Client: A methionine on a helix of my target, an EthD domain-containing protein, faces my nanobody. What surrounds it?

Target sequence: MTQGKLVVLTRPVKGREDEFNTWYNDQHLDDVLAIPGFVAAQRFKIKGTAISPNSWDYFAVYEVDHDNPQEVLDDMMSRVGTDRMRMSEAMAEDLYCVLYESITERKVAKTV

Starting nanobody: EVKLVESGGGLVQPGGSLRLSCAASGRGFTEIKTGWYRQTPGKQRDLVAGITEYGKIGYGDSVKGRFTISRDNTKNTVYLQMNSLKPEDTAVYYCAAYFLDYETGIMRRYWGQGTQVTVSS

The two are predicted to dock like this:
């Protein structure tokens, strides 16, 4: 049972989207998953019309299972920009990165 | 907002030493992660060394044992001591910082303007 989610919203630098996705898919996901407390990751691309005035092109969600989820985020921040988590210049300079705690069990739709 | 200013670059002979400085202003220095990167023409910036607000350090493979990163919180400055310099170390050196604002959830990367290091006989 996961205790939380780290929600990461990003944008590529204009004209460098393929480089951004290659770095993210082939290196960055694994660098994050190497941190104790991260148990799974999945990436998504925005589809259709954005409703929010500050829409993000890409969304990554990391499942966190740890007694102190803030400690997992702090560990990640200690690695950013080091050889343990090399960052890409193809990623825009700002991004959203927030830890959310579960408040329910995962609820599954009933089978018909 | 964070502002970064690099200094200390110059021309040096092979085997020489230089000390680079990165002065940070704006947001609290103790809350940011900083690092040094370098760039040769036609290439992306490559990680040289990083130091966290907690003092945890990482080095790129090509500089381990020759370069030392440190920080002085009283001066809001990060240093890169470069020893045993080689022609391959010739590059523009950039200071970078990562700051996560826990109130907004926005993380931002900041770059300095760069300082030239040239190693030649």
């Amino acid at each position: 049972m996961t205790q939380g989610k780290l929600v990461v919203l990003t944008r590529p630098v204009k004209g460098r989207e393929d480089e951004f996705n290659t770095w993210y898919n082939d290196q960055h996901l694994d660098d994050v998953l190497a941190i104790p407390g991260f148990v799974a990751a999945q990436r998504f691309k925005i589809k259709g019309t954005a409703i929010s005035p500050n829409s993000w092109d890409y969304f990554a969600v990391y499942e966190v299972d740890h007694d102190n989820p803030q400690e997992v985020l702090d560990d990640m921040m200690s690695r950013v920009g080091t050889d343990r988590m090399r960052m890409s210049e193809a990623m825009a300079e700002d991004l959203y990165c927030v830890l959310y705690e579960s408040i329910t069990e995962r609820k599954v739709a009933k089978t018909v | 907002e964070v502002k970064l200013v690099e200094s200390g670059g110059g021309l040096v002979q092979p085997g020489g030493s230089l000390r680079l400085s990165c002065a940070a202003s704006g947001r609290g220095f103790t809350e940011i992660k900083t690092g040094w990167y370098r760039q040769t023409p036609g290439k992306q910036r490559d990680l040289v060394a990083g130091i966290t607000e907690y003092g945890k350090i990482g080095y790129g493979d090509s500089v381990k044992g020759r370069f030392t990163i440190s920080r002085d919180n009283t001066k809001n400055t990060v240093y890169l001591q470069m020893n045993s310099l080689k022609p391959e170390d010739t590059a523009v050196y950039y200071c970078a910082a990562y700051f996560l604002d826990y109130e907004t959830g926005i993380m931002r990367r900041y770059w300095g303007q760069g300082t030239q290091v040239t190693v030649s006989s």

Consultant: That is target M77, numbering each chain sequentially. Its helix is rich in acidic residues, and a nearby strand pairs with the nanobody's CDR3. All structures and binding effects here are computed estimates, untested by experiment. Residues not marked as the target's are the binder's, and each design builds on the best so far, the incumbent.

Client: In CDR3, Y98 touches target V80, G81 and M87, L100 meets target M77, and R109 salt-bridges target E93. Is Y98N+L100W+R109A worse at binding than the start?

Consultant: Yes, it is predicted to be far worse. No reliable pose emerges. Losing an aromatic ring and a charge pair may hurt, but the substitutions can't be separated.

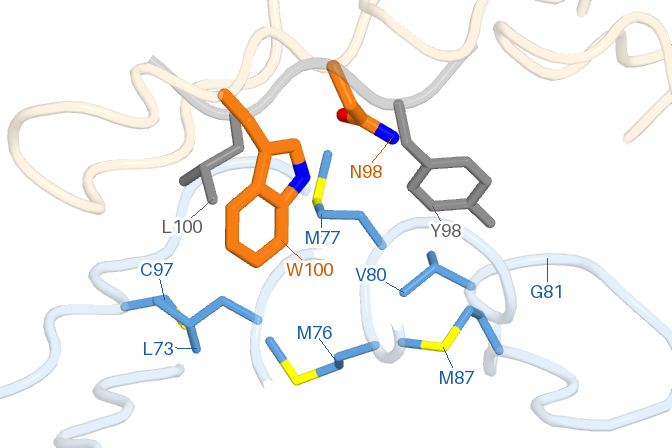
L100W and Y98N near target M77, V80 and M87, with old side chains gray, new ones orange and target residues blue. Dashes in these pictures mark polar contacts in a single prediction; only those that persist from model to model count as bonds in the text.

Client: Y59 in CDR2 grazes target D83. Does Y59G+L100F+R109T make a better or a worse binder?

Consultant: A far worse one, by prediction, with no trustworthy placement. Both designs so far remove R109 and enlarge L100, making either suspect.

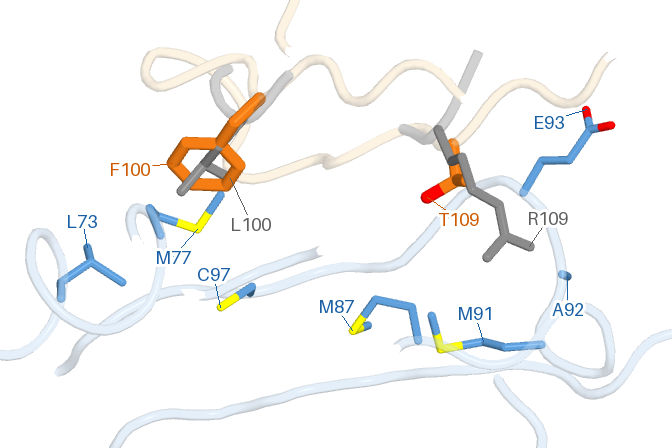
R109T and L100F near target M77, M91 and E93.

Client: G58 in CDR2 also just reaches target D83. Could G58S boost affinity?

Consultant: Yes, a large boost is predicted, making this the incumbent. Serine hydrogen-bonds to the backbone of target S78, so its small polar side chain probably anchors CDR2 at the helix's end.

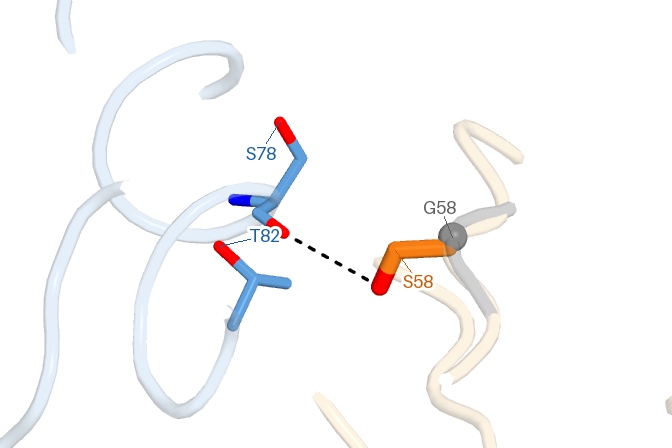
G58S near target S78 and T82, with the old binder laid onto the new pose.

Client: Y98 now rests against target M77 and V80, G105 pairs backbones with target C97, and R108 touches target D94. Does Y98F+G105A+R108Q push affinity up or down?

Consultant: Sharply down, in the prediction. Without a dependable pose, I can only suspect that CDR3's fit to helix and strand is disturbed.

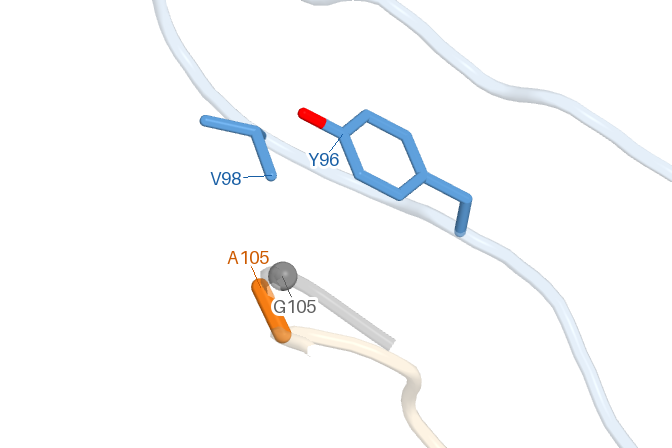
G105A near target Y96 and V98.

Client: I32 in CDR1 contacts target M77, while M107 in CDR3 lies against target M77, L95 and C97. Is I32K+M107L worse than the incumbent?

Consultant: No, predicted binding is comparable, so the incumbent stays. Lysine only brushes target M77, while leucine keeps the packing and backbone bond with target L95. Preserving that strand pairing may be enough.

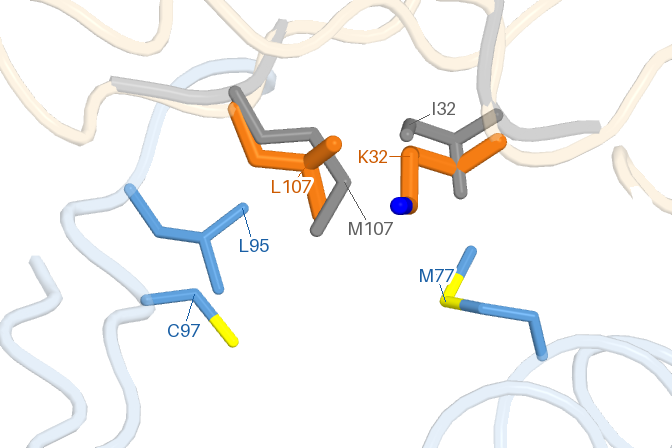
M107L and I32K near target M77, L95 and C97.

Client: E53 in CDR2 skims target D74. Would you expect a better or worse binder from E53S?

Consultant: Neither; it is modelled as comparable and isn't kept. Serine finds no lasting contact, suggesting that the glutamate contributes little.

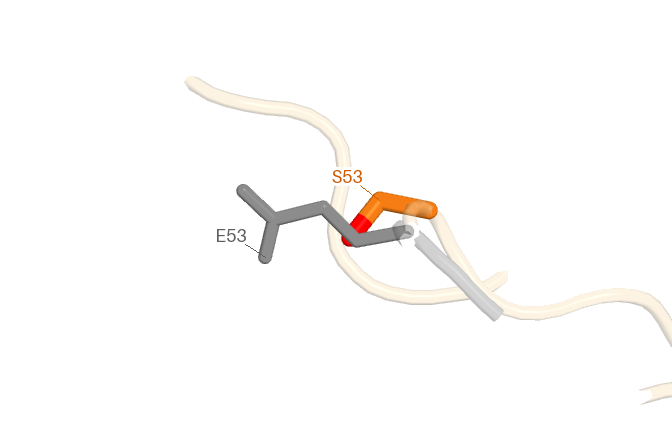
E53S, with no target residue close enough to draw.

Client: T104 in CDR3 grazes target Y96, and R109 still salt-bridges target E93. Could T104N+R109Y strengthen binding?

Consultant: No, predicted binding falls steeply. Asparagine has no stable partner, and tyrosine keeps the backbone bond to target E93 but loses the salt bridge. K33 gains a hydrogen bond to target S78, yet those from G105 to target C97 and W111 to target E93 disappear. The charge pair may help hold CDR3 along the strand.

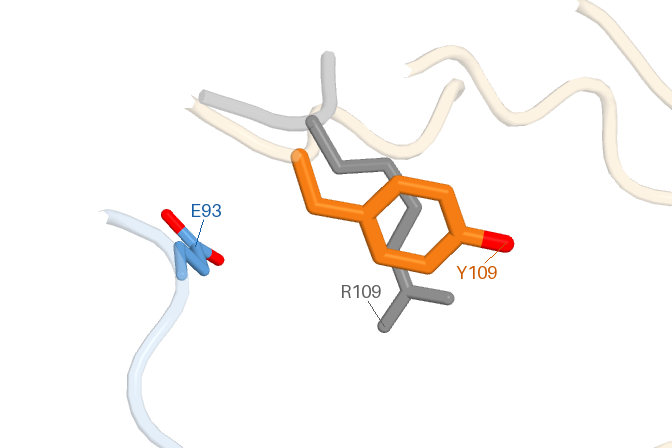
R109Y beside target E93.

Client: E53 lies by target D74, and Y98 and M107 both touch target M77. Which way does E53R+Y98N+M107E move affinity?

Consultant: Far down, by prediction, with no credible pose. Polar and charged groups probably suit the hydrophobic surface around target M77 poorly, though no substitution is isolated.

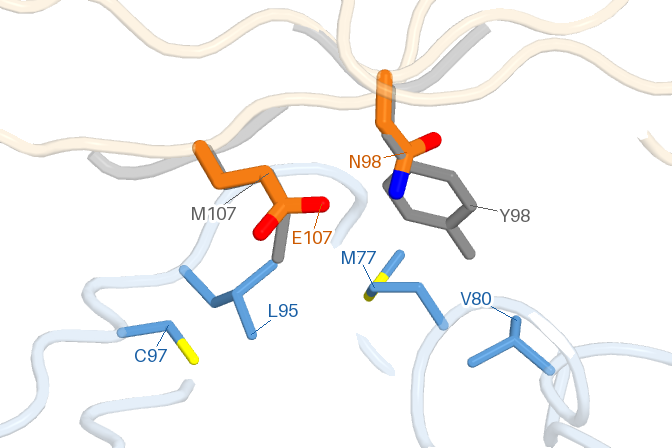
M107E and Y98N near target M77, V80 and L95, with the variant laid onto the earlier design's pose.

Client: With E53 skimming target D74 and G105 bonded to target C97, is E53R+G105K worse than the incumbent?

Consultant: No, it's predicted to be better, and both substitutions carry forward. Lysine lies against target Y96 and V98, and R108 gains contact with target E93, although target C97 loses that backbone bond and its contact with M107. Arginine at 53 has no steady partner. The added packing may help, as may positive charge near an acidic site.

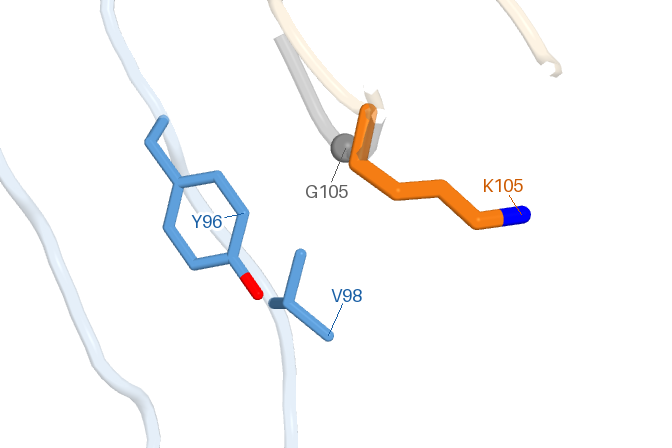
G105K near target Y96 and V98.

Client: K33 in CDR1 hydrogen-bonds to the backbone of target M77 and V80, L100 now lacks a stable contact, and M107 touches target M77 and L95. Is K33R+L100Y+M107L a better or a worse binder?

Consultant: A better one, as modelled, and the new incumbent. Arginine lies along target M77, S78 and V80 and bonds to their backbone; its broad guanidinium group plausibly suits the carbonyls at a helix's end. Y100 and K105 bond to the backbone of target C97, and leucine preserves methionine's contacts. The credit belongs to the set.

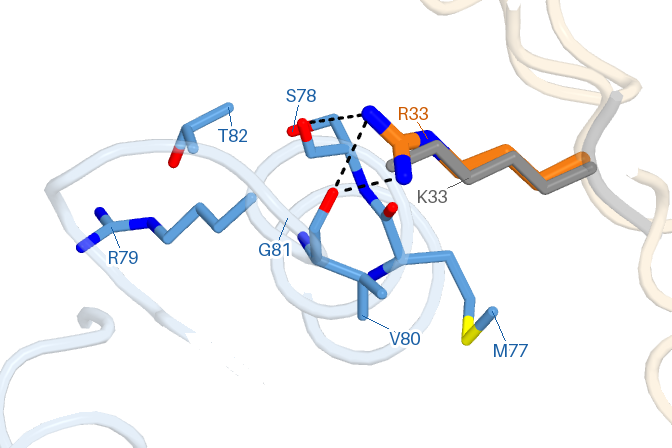
K33R near target M77, S78 and V80.

Client: R53 has no fixed partner, while K105 touches target Y96 and V98. Could reverting both, R53E+K105G, boost affinity?

Consultant: No, a large drop is predicted. Glycine keeps the backbone bond to target C97 but loses the side-chain packing. T52 also lets go of target D74, and R33 stops packing against target S78. A more negative binder may sit less well on the acidic helix.

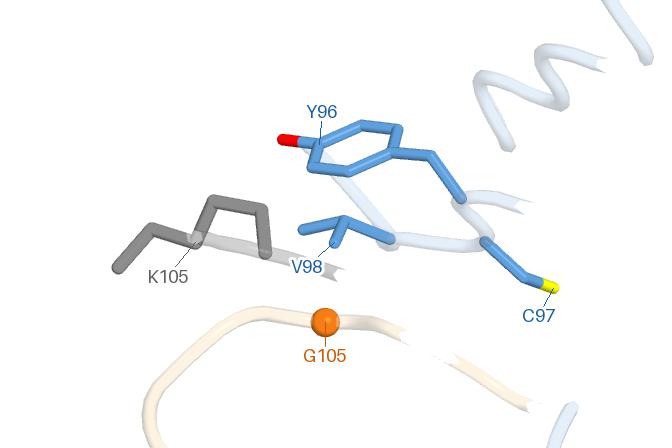
K105G near target Y96, C97 and V98.

Client: Does R53E alone, replacing that unpartnered arginine, push affinity up or down?

Consultant: Down, in the prediction, though less steeply. Glutamate makes no steady contact either. K56 gains a salt bridge to target D75, and L107 loses touch with target M77. Direct contacts explain little; I infer that longer-range attraction to the acidic helix favors arginine.

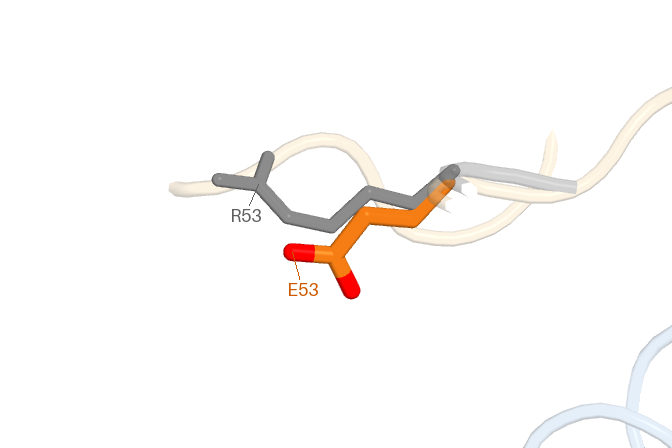
R53E, with no target residue near enough to show.

Client: K56 in CDR2 salt-bridges target E71 and lies along target D74, D75 and S78. E103 in CDR3 has no lasting contact, and K105 meets target Y96 and V98. Is K56R+E103I+K105G worse than the incumbent?

Consultant: No, they're predicted to be comparable, and the incumbent stands. Arginine bridges to target D74 instead, isoleucine finds no partner, and glycine retains the backbone bond. K105's packing therefore seems dispensable, at least in this combination.

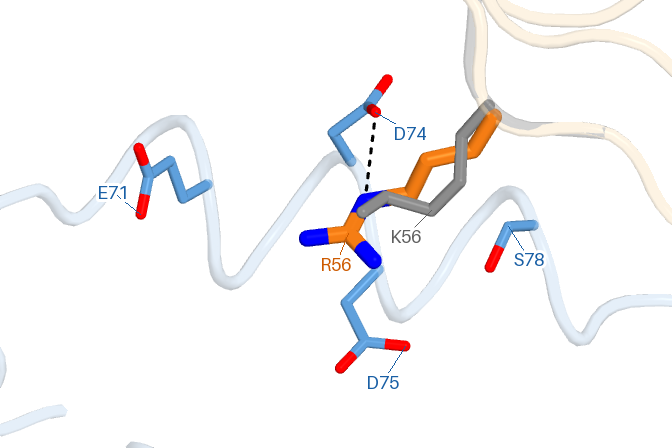
K56R near target E71, D74, D75 and S78.

Client: Given the unpartnered R53 and K56's bridge to target E71, does R53E+K56R make a better or worse binder?

Consultant: A worse one, by prediction. R56 bridges target E71 and D74, but E53 brushes target D74, and R33 loses its packing against target V80. The extra bridge apparently can't offset the charge reversal at 53.

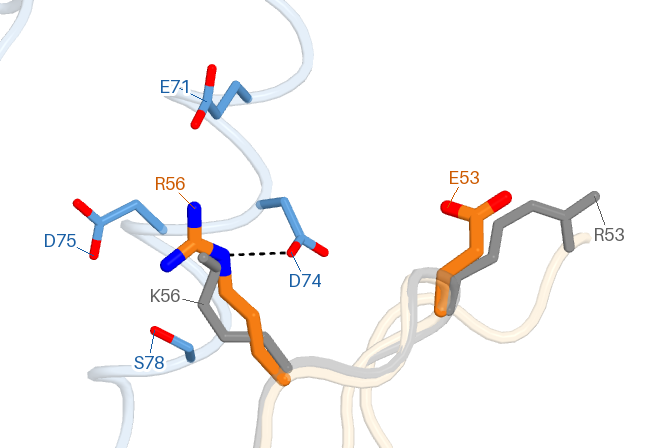
K56R and R53E, with target E71, D74, D75 and S78.

Client: Y54 in CDR2 leans on target Q70 and D74, and R109 pairs with target E93. Could Y54W+R109Y boost binding?

Consultant: No, it is expected to reduce binding. Tryptophan keeps the same neighbors, but the salt bridge to target E93 goes, as does Y100's bond to target C97, despite some new CDR3 packing. Losing R109's charge is the likelier cause, although it isn't isolated.

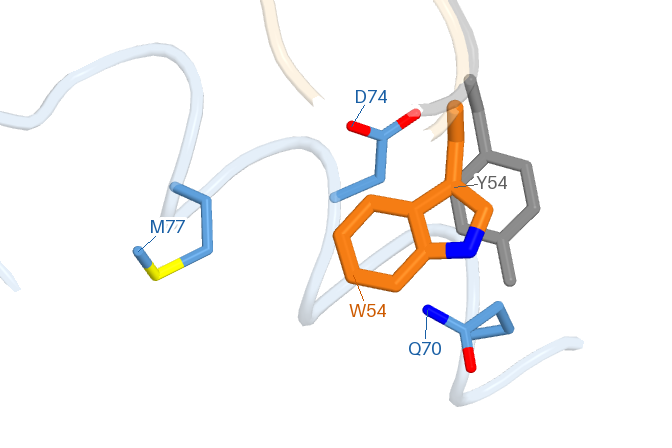
Y54W near target Q70, D74 and M77.

Client: What about K56R alone, replacing the lysine that bridges target E71: up or down?

Consultant: Neither direction, the prediction suggests, so lysine stays. Arginine covers the same stretch of helix and moves the bridge to target D74. Either positive side chain seems to suit this acidic patch.

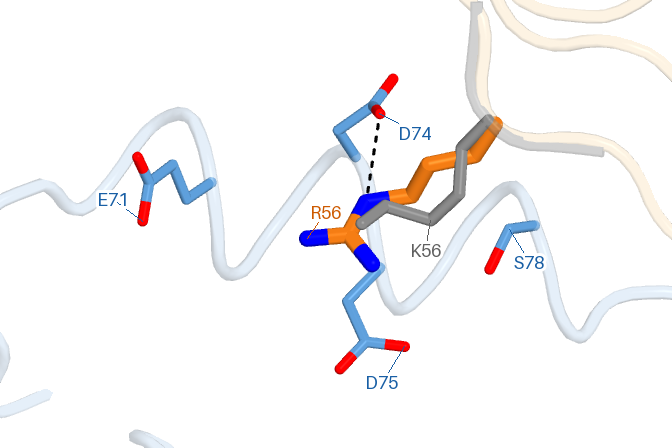
K56R beside target E71, D74, D75 and S78.

Client: Which design comes out best overall?

Consultant: The one carrying K33R+E53R+G58S+L100Y+G105K+M107L. It is predicted to bind far better than the start, with a confidently modelled interface.

Final nanobody: EVKLVESGGGLVQPGGSLRLSCAASGRGFTEIRTGWYRQTPGKQRDLVAGITRYGKISYGDSVKGRFTISRDNTKNTVYLQMNSLKPEDTAVYYCAAYFYDYETKILRRYWGQGTQVTVSS

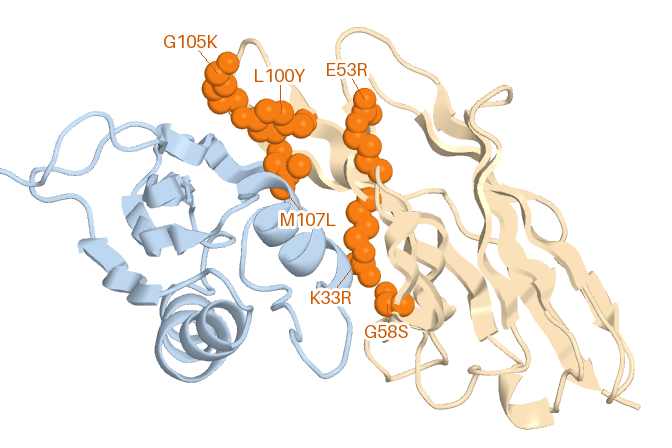
The whole final complex, with the target pale blue, the binder pale orange and side chains that differ from the start as orange spheres.

Client: What does this target want from a binder?

Consultant: Along the acidic helix, the predictions favor positive charge: arginine at 53, even without direct contact, and lysine or arginine at 56. At the helix's end they favor hydrogen-bond donors to the target backbone. Serine at 58 gives the clearest gain from a single substitution, while arginine at 33 arrives as part of a set.

Around target M77 they favor hydrophobic cover from Y98 and from leucine or methionine at 107. CDR3 positions 105, 107 and 109 pair backbones with target C97, L95 and E93, supported by Y100's hydrogen bond, I106 against target W56 and Y96, and salt bridges from R108 and R109 to target D94 and E93.

They argue against returning glutamate to 53. Replacing Y98 or R109 also looks risky: every design that does so is predicted to bind worse, though always alongside other substitutions.